A binder for this site on SdhE, an FAD assembly factor from Alphaproteobacteria, faces a chemically mixed surface. A stretch rich in lysine and arginine lies beside one rich in aspartate, with exposed phenylalanine and methionine side chains among the charges. The problem is to cover the nonpolar groups while giving partners to the polar groups that lose contact with water. All structures and effects described here come from computational assessment of the interface, and none was measured in an experiment.

Target sequence: MVDTAETRRKRVVFRSHHTGMKENDILFGAFVDRHLPSLSDAEVEWLERLLMDHNDIDLNAWMTGKTPYPPELEHPVMQRLLNFQYIP

Starting minibinder, 90 residues: PPLSRRERRLQRRIRRRFLRIFLRIIRLLIRAIRTRRLTDEDAREIRELLNQLFELPMEDPNPEALIPIYVFAMNAFKNVRRANRERAAQ

Computed backbone of the complex, before any changes:
């Protein structure tokens, strides 16, 4: 199977909507639906790794500010996620 | 509406490959649990297998049947990685 930038973007769309926690699906799904076209291929790769490498409890705690995210996750996409506020 | 003969043949082919990849992921995860170690090499292989596993539901005539299984494998990987990081920090 060829792993292309197009394929990676499709994976990120799917994974952002199927994280394993409903609140995270809404948050990451809405972010990706709105902002994916403005992300570079490198930014999409970073976001894919974030969603793959971390469980939903940690992700939710970081996005809601309940716990600080680890310094190694400092990244412009992380700042965009934290500044993105889902309002129904 | 029932699947055509062509669609059923495609579905069987997709689901056999899906199962094969899923079982490989599970075997690697079970090994990591039993040995209490997830190597960087095994983590890389599991990520590549998850990427392959993801693409098959998109081709299946009824992807809803496969989506929960993929999500289970993805979350199992995340949990094993978290457990491995916590052990390394002790």
């Amino acid at each position: 199977m060829v792993d292309t930038a197009e394929t990676r973007r499709k994976r990120v769309v799917f994974r952002s909507h199927h994280t394993g926690m409903k609140e995270n699906d809404i948050l990451f799904g809405a972010f990706v639906d709105r902002h994916l076209p403005s992300l570079s291929d490198a930014e999409v790769e970073w976001l894919e790794r974030l969603l793959m490498d971390h469980n939903d409890i940690d992700l939710n705690a970081w996005m809601t500010g309940k716990t600080p995210y680890p310094p190694e996750l400092e990244h412009p996409v992380m700042q965009r996620l934290l500044n993105f506020q889902y309002i129904p | 509406p029932p699947l055509s003969r062509r669609e059923r043949r495609l579905q069987r082919r997709i689901r056999r490959r899906f199962l094969r990849i899923f079982l490989r992921i599970i075997r690697l995860l079970i090994r990591a649990i039993r040995t209490r170690r997830l190597t960087d090499e095994d983590a890389r292989e599991i990520r590549e297998l998850l990427n392959q596993l993801f693409e098959l539901p998109m081709e299946d005539p009824n992807p809803e049947a496969l989506i929960p299984i993929y999500v289970f494998a993805m979350n199992a990987f995340k949990n094993v990685r978290r457990a491995n990081r916590e052990r390394a920090a002790q």

Each step makes a replacement in the parent sequence, meaning the highest-ranking binder up to that point, and is compared with it.

In step 1, p.Asn51Tyr ranks worse. Asn51, on helix 2 of the binder, hydrogen-bonds to target Arg11 and Arg15 and rests against Arg11. The tyrosine variant cannot be placed reliably on the target, so its contacts are unknown. A compact amide is a good acceptor for arginine, and a bulky ring may be unable to fill that role in the same space. Asn51 is retained.

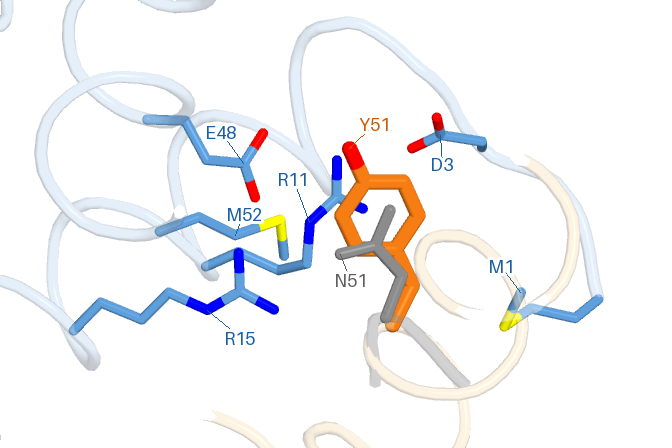
The binder replacement p.Asn51Tyr, with the old side chain in gray, the new one in orange and target residues, including Arg11 and Arg15, in blue. The close-ups each come from a single predicted structure, whose polar contacts are dashed; some don't hold up in repeat predictions, and the text doesn't count them.

Step 2, p.Glu55Met, leaves the ranking about the same. Glu55, on binder helix 2, lies against target Thr7 and forms a salt bridge with target Arg11. Methionine gives up the bridge, keeps the Thr7 contact and reaches target Met1. Either the ion pair contributes little or the added packing offsets its loss. The parent sequence is unchanged.

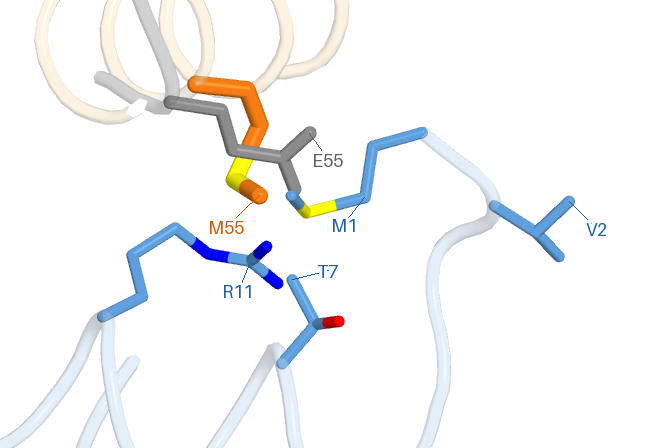
Binder p.Glu55Met with target Met1, Val2, Thr7 and Arg11.

In step 3, the predicted effect of p.Glu55Ile is neutral. Isoleucine also exchanges the salt bridge to target Arg11 for contact with target Met1, while staying against Thr7. Since charged, flexible nonpolar and branched nonpolar side chains rank alike, this position appears tolerant. Glutamate stays.

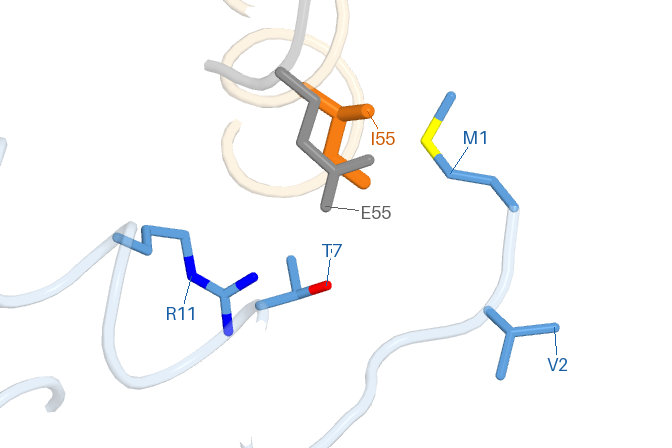
Binder p.Glu55Ile with target Met1, Val2, Thr7 and Arg11.

Step 4 introduces p.Arg17Val, with no appreciable change in rank. Arg17, on binder helix 1, only grazes target Met1, and valine makes no persistent contact with the target. Binder Phe77 gains a contact with target Met52, without evident benefit. Position 17 seems peripheral, and the replacement is not carried forward.

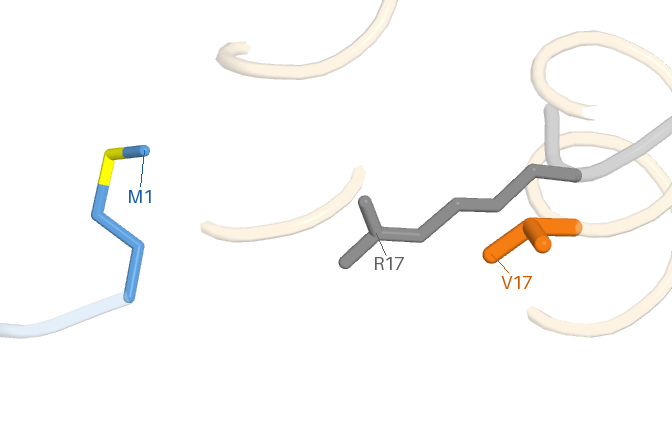
Binder p.Arg17Val with target Met1.

With p.Met74His in step 5, the modelled interface improves greatly. Met74, on binder helix 3, leans on target Arg15. Histidine instead lies against target Met52 and hydrogen-bonds to its backbone. Nearby, binder Phe77 also meets Met52, while binder Lys78 loses a hydrogen bond to the backbone of target Leu51. The imidazole ring probably suits this spot because it offers both a flat packing surface and a polar partner for the main chain. The Phe77 contact alone is an unlikely explanation, as it also appears in the neutral step 4. This variant becomes the parent sequence.

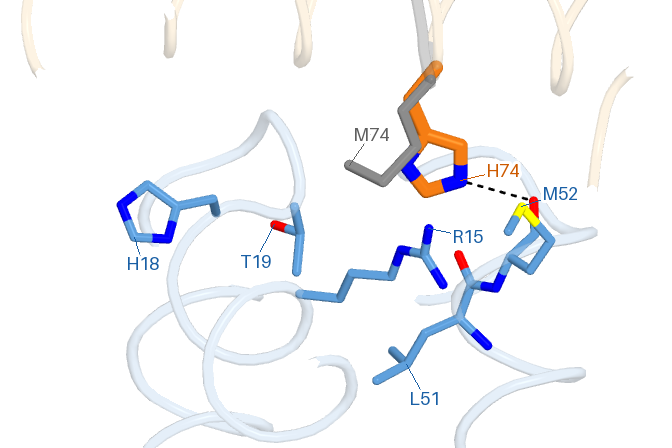
Binder p.Met74His with target Arg15, His18, Thr19, Leu51 and Met52.

In step 6, p.Arg82Thr is predicted to destabilize the complex strongly. Arg82, on binder helix 3, lies against target Asp58 and forms a salt bridge with it. Threonine hydrogen-bonds to target Asn55 instead. Binder Gln52 picks up target Met1, and binder Phe77 leaves target Met52. A short neutral side chain apparently cannot substitute for a long cation that reaches the aspartate, and Arg82 is kept.

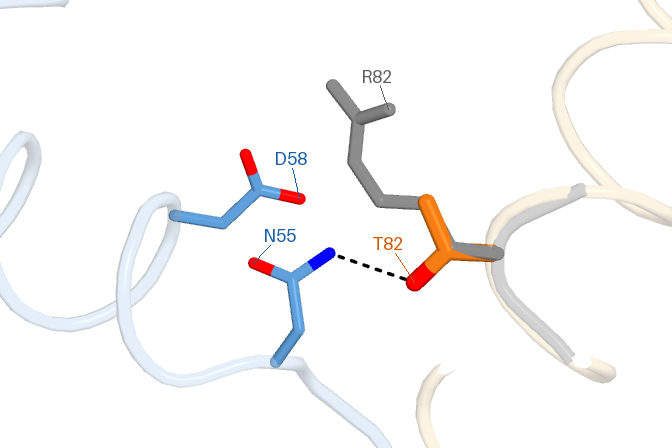
Binder p.Arg82Thr with target Asn55 and Asp58.

Step 7, p.Asn51Met, ranks far worse. Methionine lacks the amide through which binder Asn51 engages target Arg11 and Arg15, and the variant yields no trustworthy bound arrangement. With both a rigid aromatic and a flexible nonpolar side chain disfavored, the position probably calls for a small hydrogen-bond acceptor. The parent sequence stands.

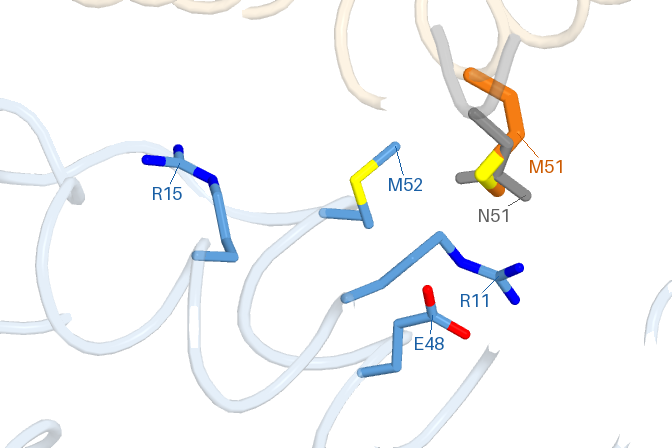
Binder p.Asn51Met with target Arg11, Arg15, Glu48 and Met52.

For p.Arg81Lys in step 8, the predicted effect is strongly negative. Arg81, on binder helix 3, engages target Asp53 through packing, a salt bridge and a hydrogen bond to its backbone. Lysine preserves only the packing, and the contact between binder Phe77 and target Met52 disappears. Positive charge alone thus seems insufficient: the broad guanidinium group can donate hydrogen bonds in a geometry that a terminal amine may not reproduce. Arginine remains.

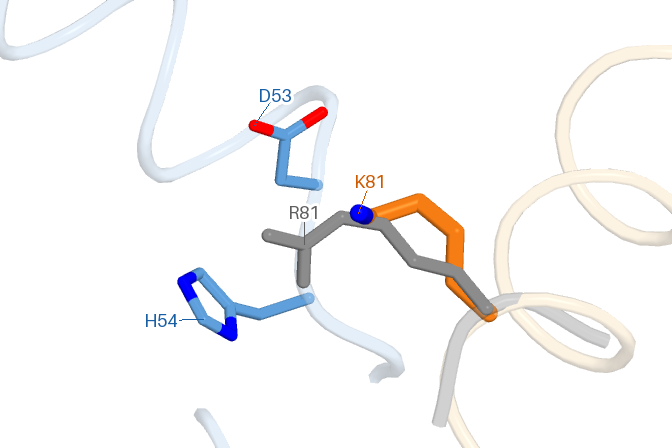
Binder p.Arg81Lys with target Asp53 and His54.

In step 9, p.Lys78Gln makes the modelled interface deteriorate. In the parent sequence, Lys78 of binder helix 3 runs along target Met52, Asp53, His54 and Asn55, hydrogen-bonds to the backbone of target Thr19 and pairs with target Asp56. Glutamine keeps much of the packing and bonds to the Met52 backbone, but has no charge to offer Asp56. The binder also shifts: its Phe54, Met58 and Pro63 gain contacts with target Arg15, Arg11 and Phe14, respectively, while its Arg47 withdraws from target Arg49 and Met52. Lysine may therefore help set the binder's position, and it is retained.

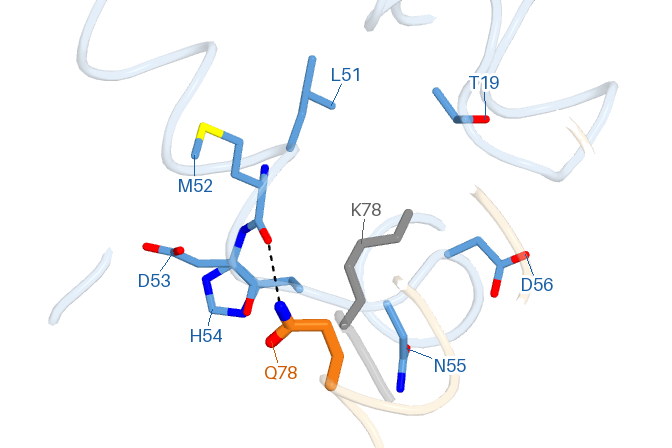
Binder p.Lys78Gln with target Thr19 and the stretch from Leu51 to Asp56.

Step 10 brings p.His74Leu, which ranks far worse. Leucine still touches target Met52 but cannot hydrogen-bond to its backbone. Binder Phe77 loses Met52, and binder Lys78 trades its backbone partner, target Thr19, for target Leu51 and His54. Both nonpolar residues seen at position 74, methionine and leucine, rank well below histidine, which supports the inference that the hydrogen bond matters. His74 stays.

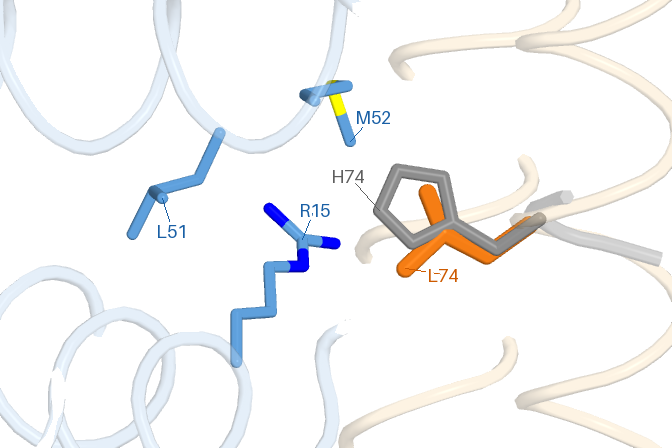
Binder p.His74Leu with target Arg15, Leu51 and Met52.

In step 11, p.Arg47Val has a large negative predicted effect. Arg47, on binder helix 2, forms a salt bridge with target Asp53 and lies against target Met52 and Arg49, despite sharing the charge of the latter. Valine removes that possible repulsion, but also the reach and charge needed for the bridge. No dependable placement emerges for the variant, so the loss of the bridge is only a likely cause. The replacement is dropped.

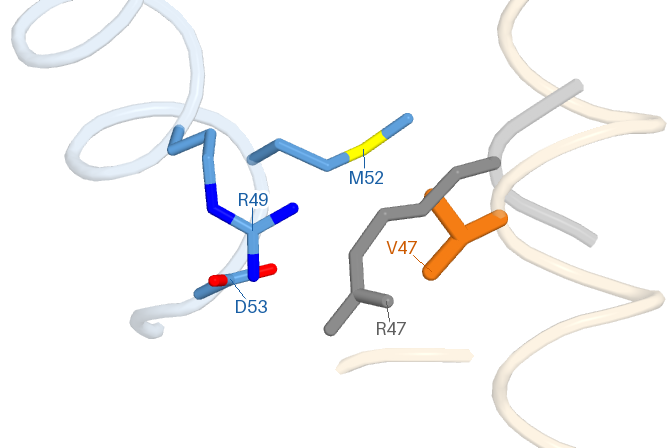
Binder p.Arg47Val with target Arg49, Met52 and Asp53.

Step 12, p.Arg47Tyr, is predicted to destabilize the complex severely. The bound arrangement is again too uncertain for contacts to be assigned. Tyrosine offers much more surface than valine, as well as a hydroxyl group, yet neither can form an ion pair with target Asp53. Together they suggest that bulk does not replace the charge of binder Arg47, which is kept.

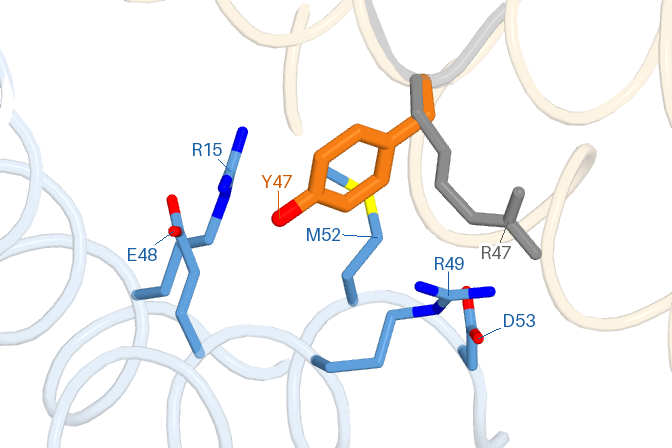
Binder p.Arg47Tyr, superimposed on the pose of the parent sequence, with target Arg15, Glu48, Arg49, Met52 and Asp53.

In step 13, p.Lys78Tyr ranks worse. Tyrosine contacts target Met52 and Asp53, hydrogen-bonding to Asp53 and to the Met52 backbone, but the lysine's links to target Thr19, His54, Asn55 and Asp56 are gone. The binder moves, bringing its Phe54 onto target Arg15 and Met52 and its Pro57 onto target Phe14. Meanwhile binder Arg47 and Leu50 come away from Met52, and Arg47 no longer rests on target Arg49. As with glutamine, new neutral hydrogen bonds do not seem to repay the loss of the lysine's interactions. The parent sequence is unchanged.

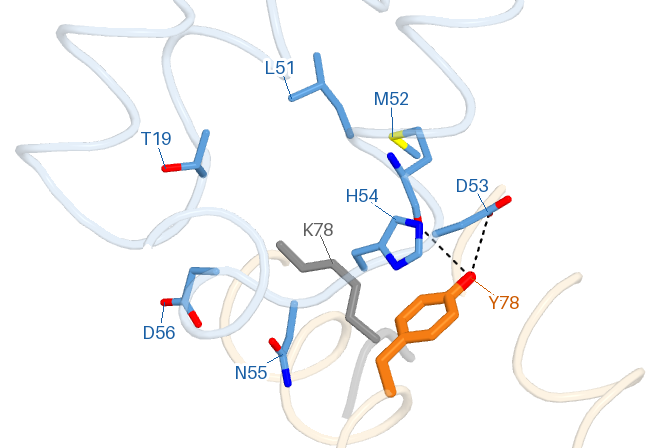
Binder p.Lys78Tyr with target Thr19 and the stretch from Leu51 to Asp56.

With p.Lys78Gly in step 14, the modelled interface deteriorates sharply. Of the lysine's network, only a faint contact with target Asn55 survives. Binder Phe54, Met58 and Ile67 gain target Arg15, Arg11 and His18, respectively, and binder Arg47 again leaves target Arg49 and Met52. Glycine forfeits the packing that glutamine and tyrosine partly preserve and is also a poor helix former, either of which could explain the larger penalty. Lys78 remains.

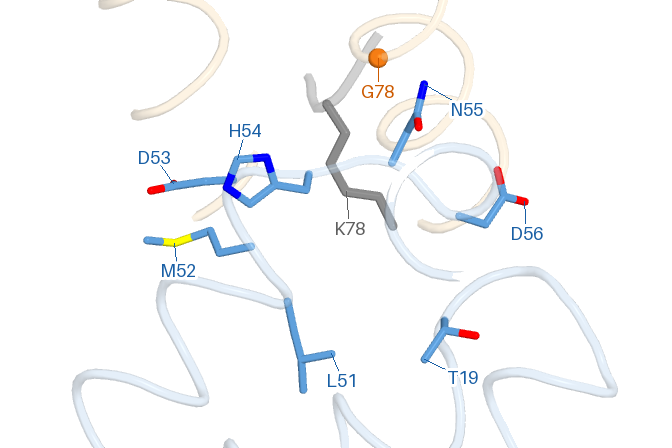
Binder p.Lys78Gly with target Thr19 and the stretch from Leu51 to Asp56.

Step 15, p.Asn75Leu, ranks far worse. Asn75, on binder helix 3, only brushes target Thr19, Gly20 and Asp56, and leucine makes similarly faint contact with Thr19 and Asp56. Binder Lys78 gains a hydrogen bond to the backbone of target His54, while binder Phe77 loses target Met52. A wholly nonpolar group may be unwelcome beside a loop and a carboxylate, but these small contact changes do not account for the size of the effect. The variant is set aside.

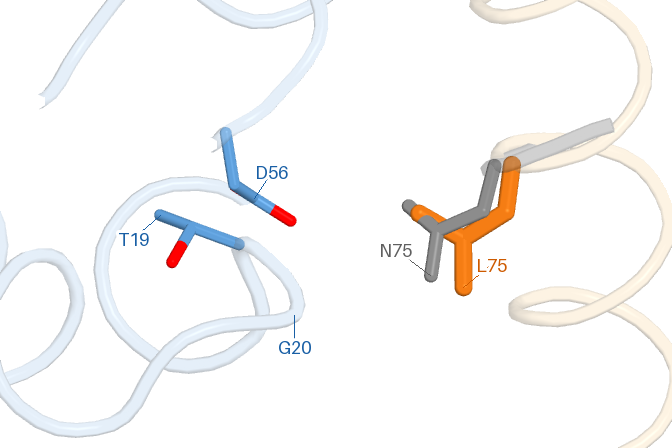
Binder p.Asn75Leu with target Thr19, Gly20 and Asp56.

In step 16, p.Asn75Thr is predicted to stabilize the complex strongly. Like asparagine, threonine hardly reaches the target, skimming only Gly20 and Asp56. The clearer changes occur elsewhere: binder Ile67 meets target His18, and binder Asn79 hydrogen-bonds to target Asn55. At the same time, target Arg11 loses its hydrogen bond with binder Asn51 and its salt bridge with binder Glu55, and binder Arg81 loses its salt bridge with target Asp53. A compact polar residue may let helix 3 settle more favorably against the target loops, although the direct contacts do not explain the gain. Thr75 joins His74 in the parent sequence.

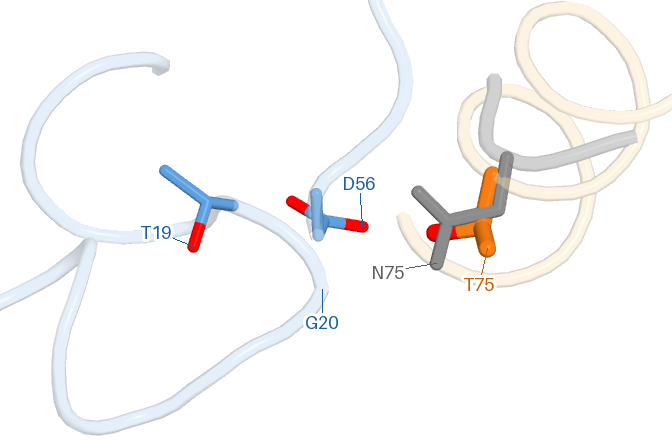
Binder p.Asn75Thr with target Thr19, Gly20 and Asp56.

In step 17, p.Pro57Ile ranks better. Pro57, in binder helix 2, has no lasting contact with the target, whereas isoleucine lies against target Phe14. Covering more of this aromatic ring with a nonpolar side chain is a plausible source of the gain. Removing a proline also restores a backbone amide hydrogen, which may benefit the helix. The replacement is carried forward.

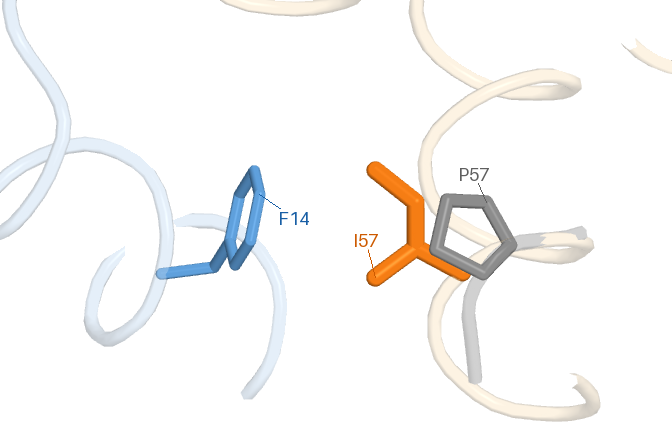
Binder p.Pro57Ile with target Phe14.

The best design of the series is p.Pro57Ile/p.Met74His/p.Asn75Thr. It ranks far better than the starting minibinder, and its interface is predicted with confidence.

Final sequence: PPLSRRERRLQRRIRRRFLRIFLRIIRLLIRAIRTRRLTDEDAREIRELLNQLFELIMEDPNPEALIPIYVFAHTAFKNVRRANRERAAQ

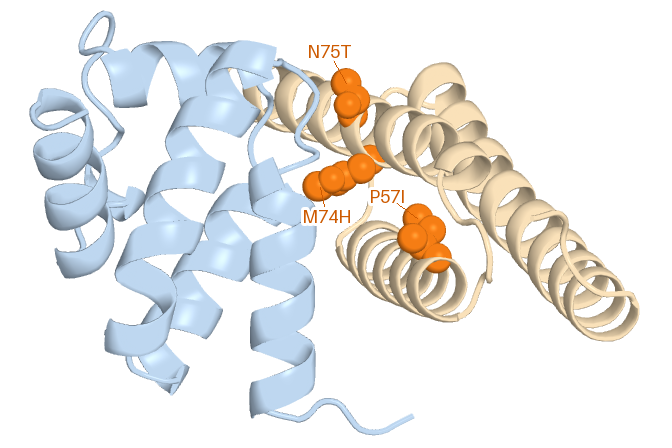
The whole final complex, with the target in pale blue, the binder in pale orange and the side chains of binder Ile57, His74 and Thr75 as orange spheres.

The predictions favor a binder that uses helices 2 and 3 to cover the target's exposed nonpolar side chains. In the final model, binder Phe54, Ile57, Met58, Ile67 and Tyr70 surround target Phe14, binder Ile67 and Val71 meet target His18, and binder Leu50, His74 and Phe77 gather on target Met52. Of these positions, only 57 and 74 are varied here. Isoleucine is preferred to proline at 57, and at 74 histidine, which both packs and hydrogen-bonds to the target backbone, is preferred to methionine or leucine.

Along the acidic stretch, the predictions favor long cationic side chains on the binder: Arg47 and Arg81 at target Asp53, Lys78 at target Asp56, and Arg82 at target Asp58. Arg81 ends with packing and a backbone hydrogen bond but no salt bridge, so its value may lie in its shape and donor groups. Small polar residues are favored at binder position 51, where asparagine bonds to target Arg15, and at 75, where threonine ranks highest. Binder positions 17 and 55 tolerate the replacements examined. The changes to avoid, according to the models, are neutral residues at 47, 78 or 82, lysine at 81, a purely nonpolar side chain at 74, and larger, more hydrophobic ones at 51 or 75.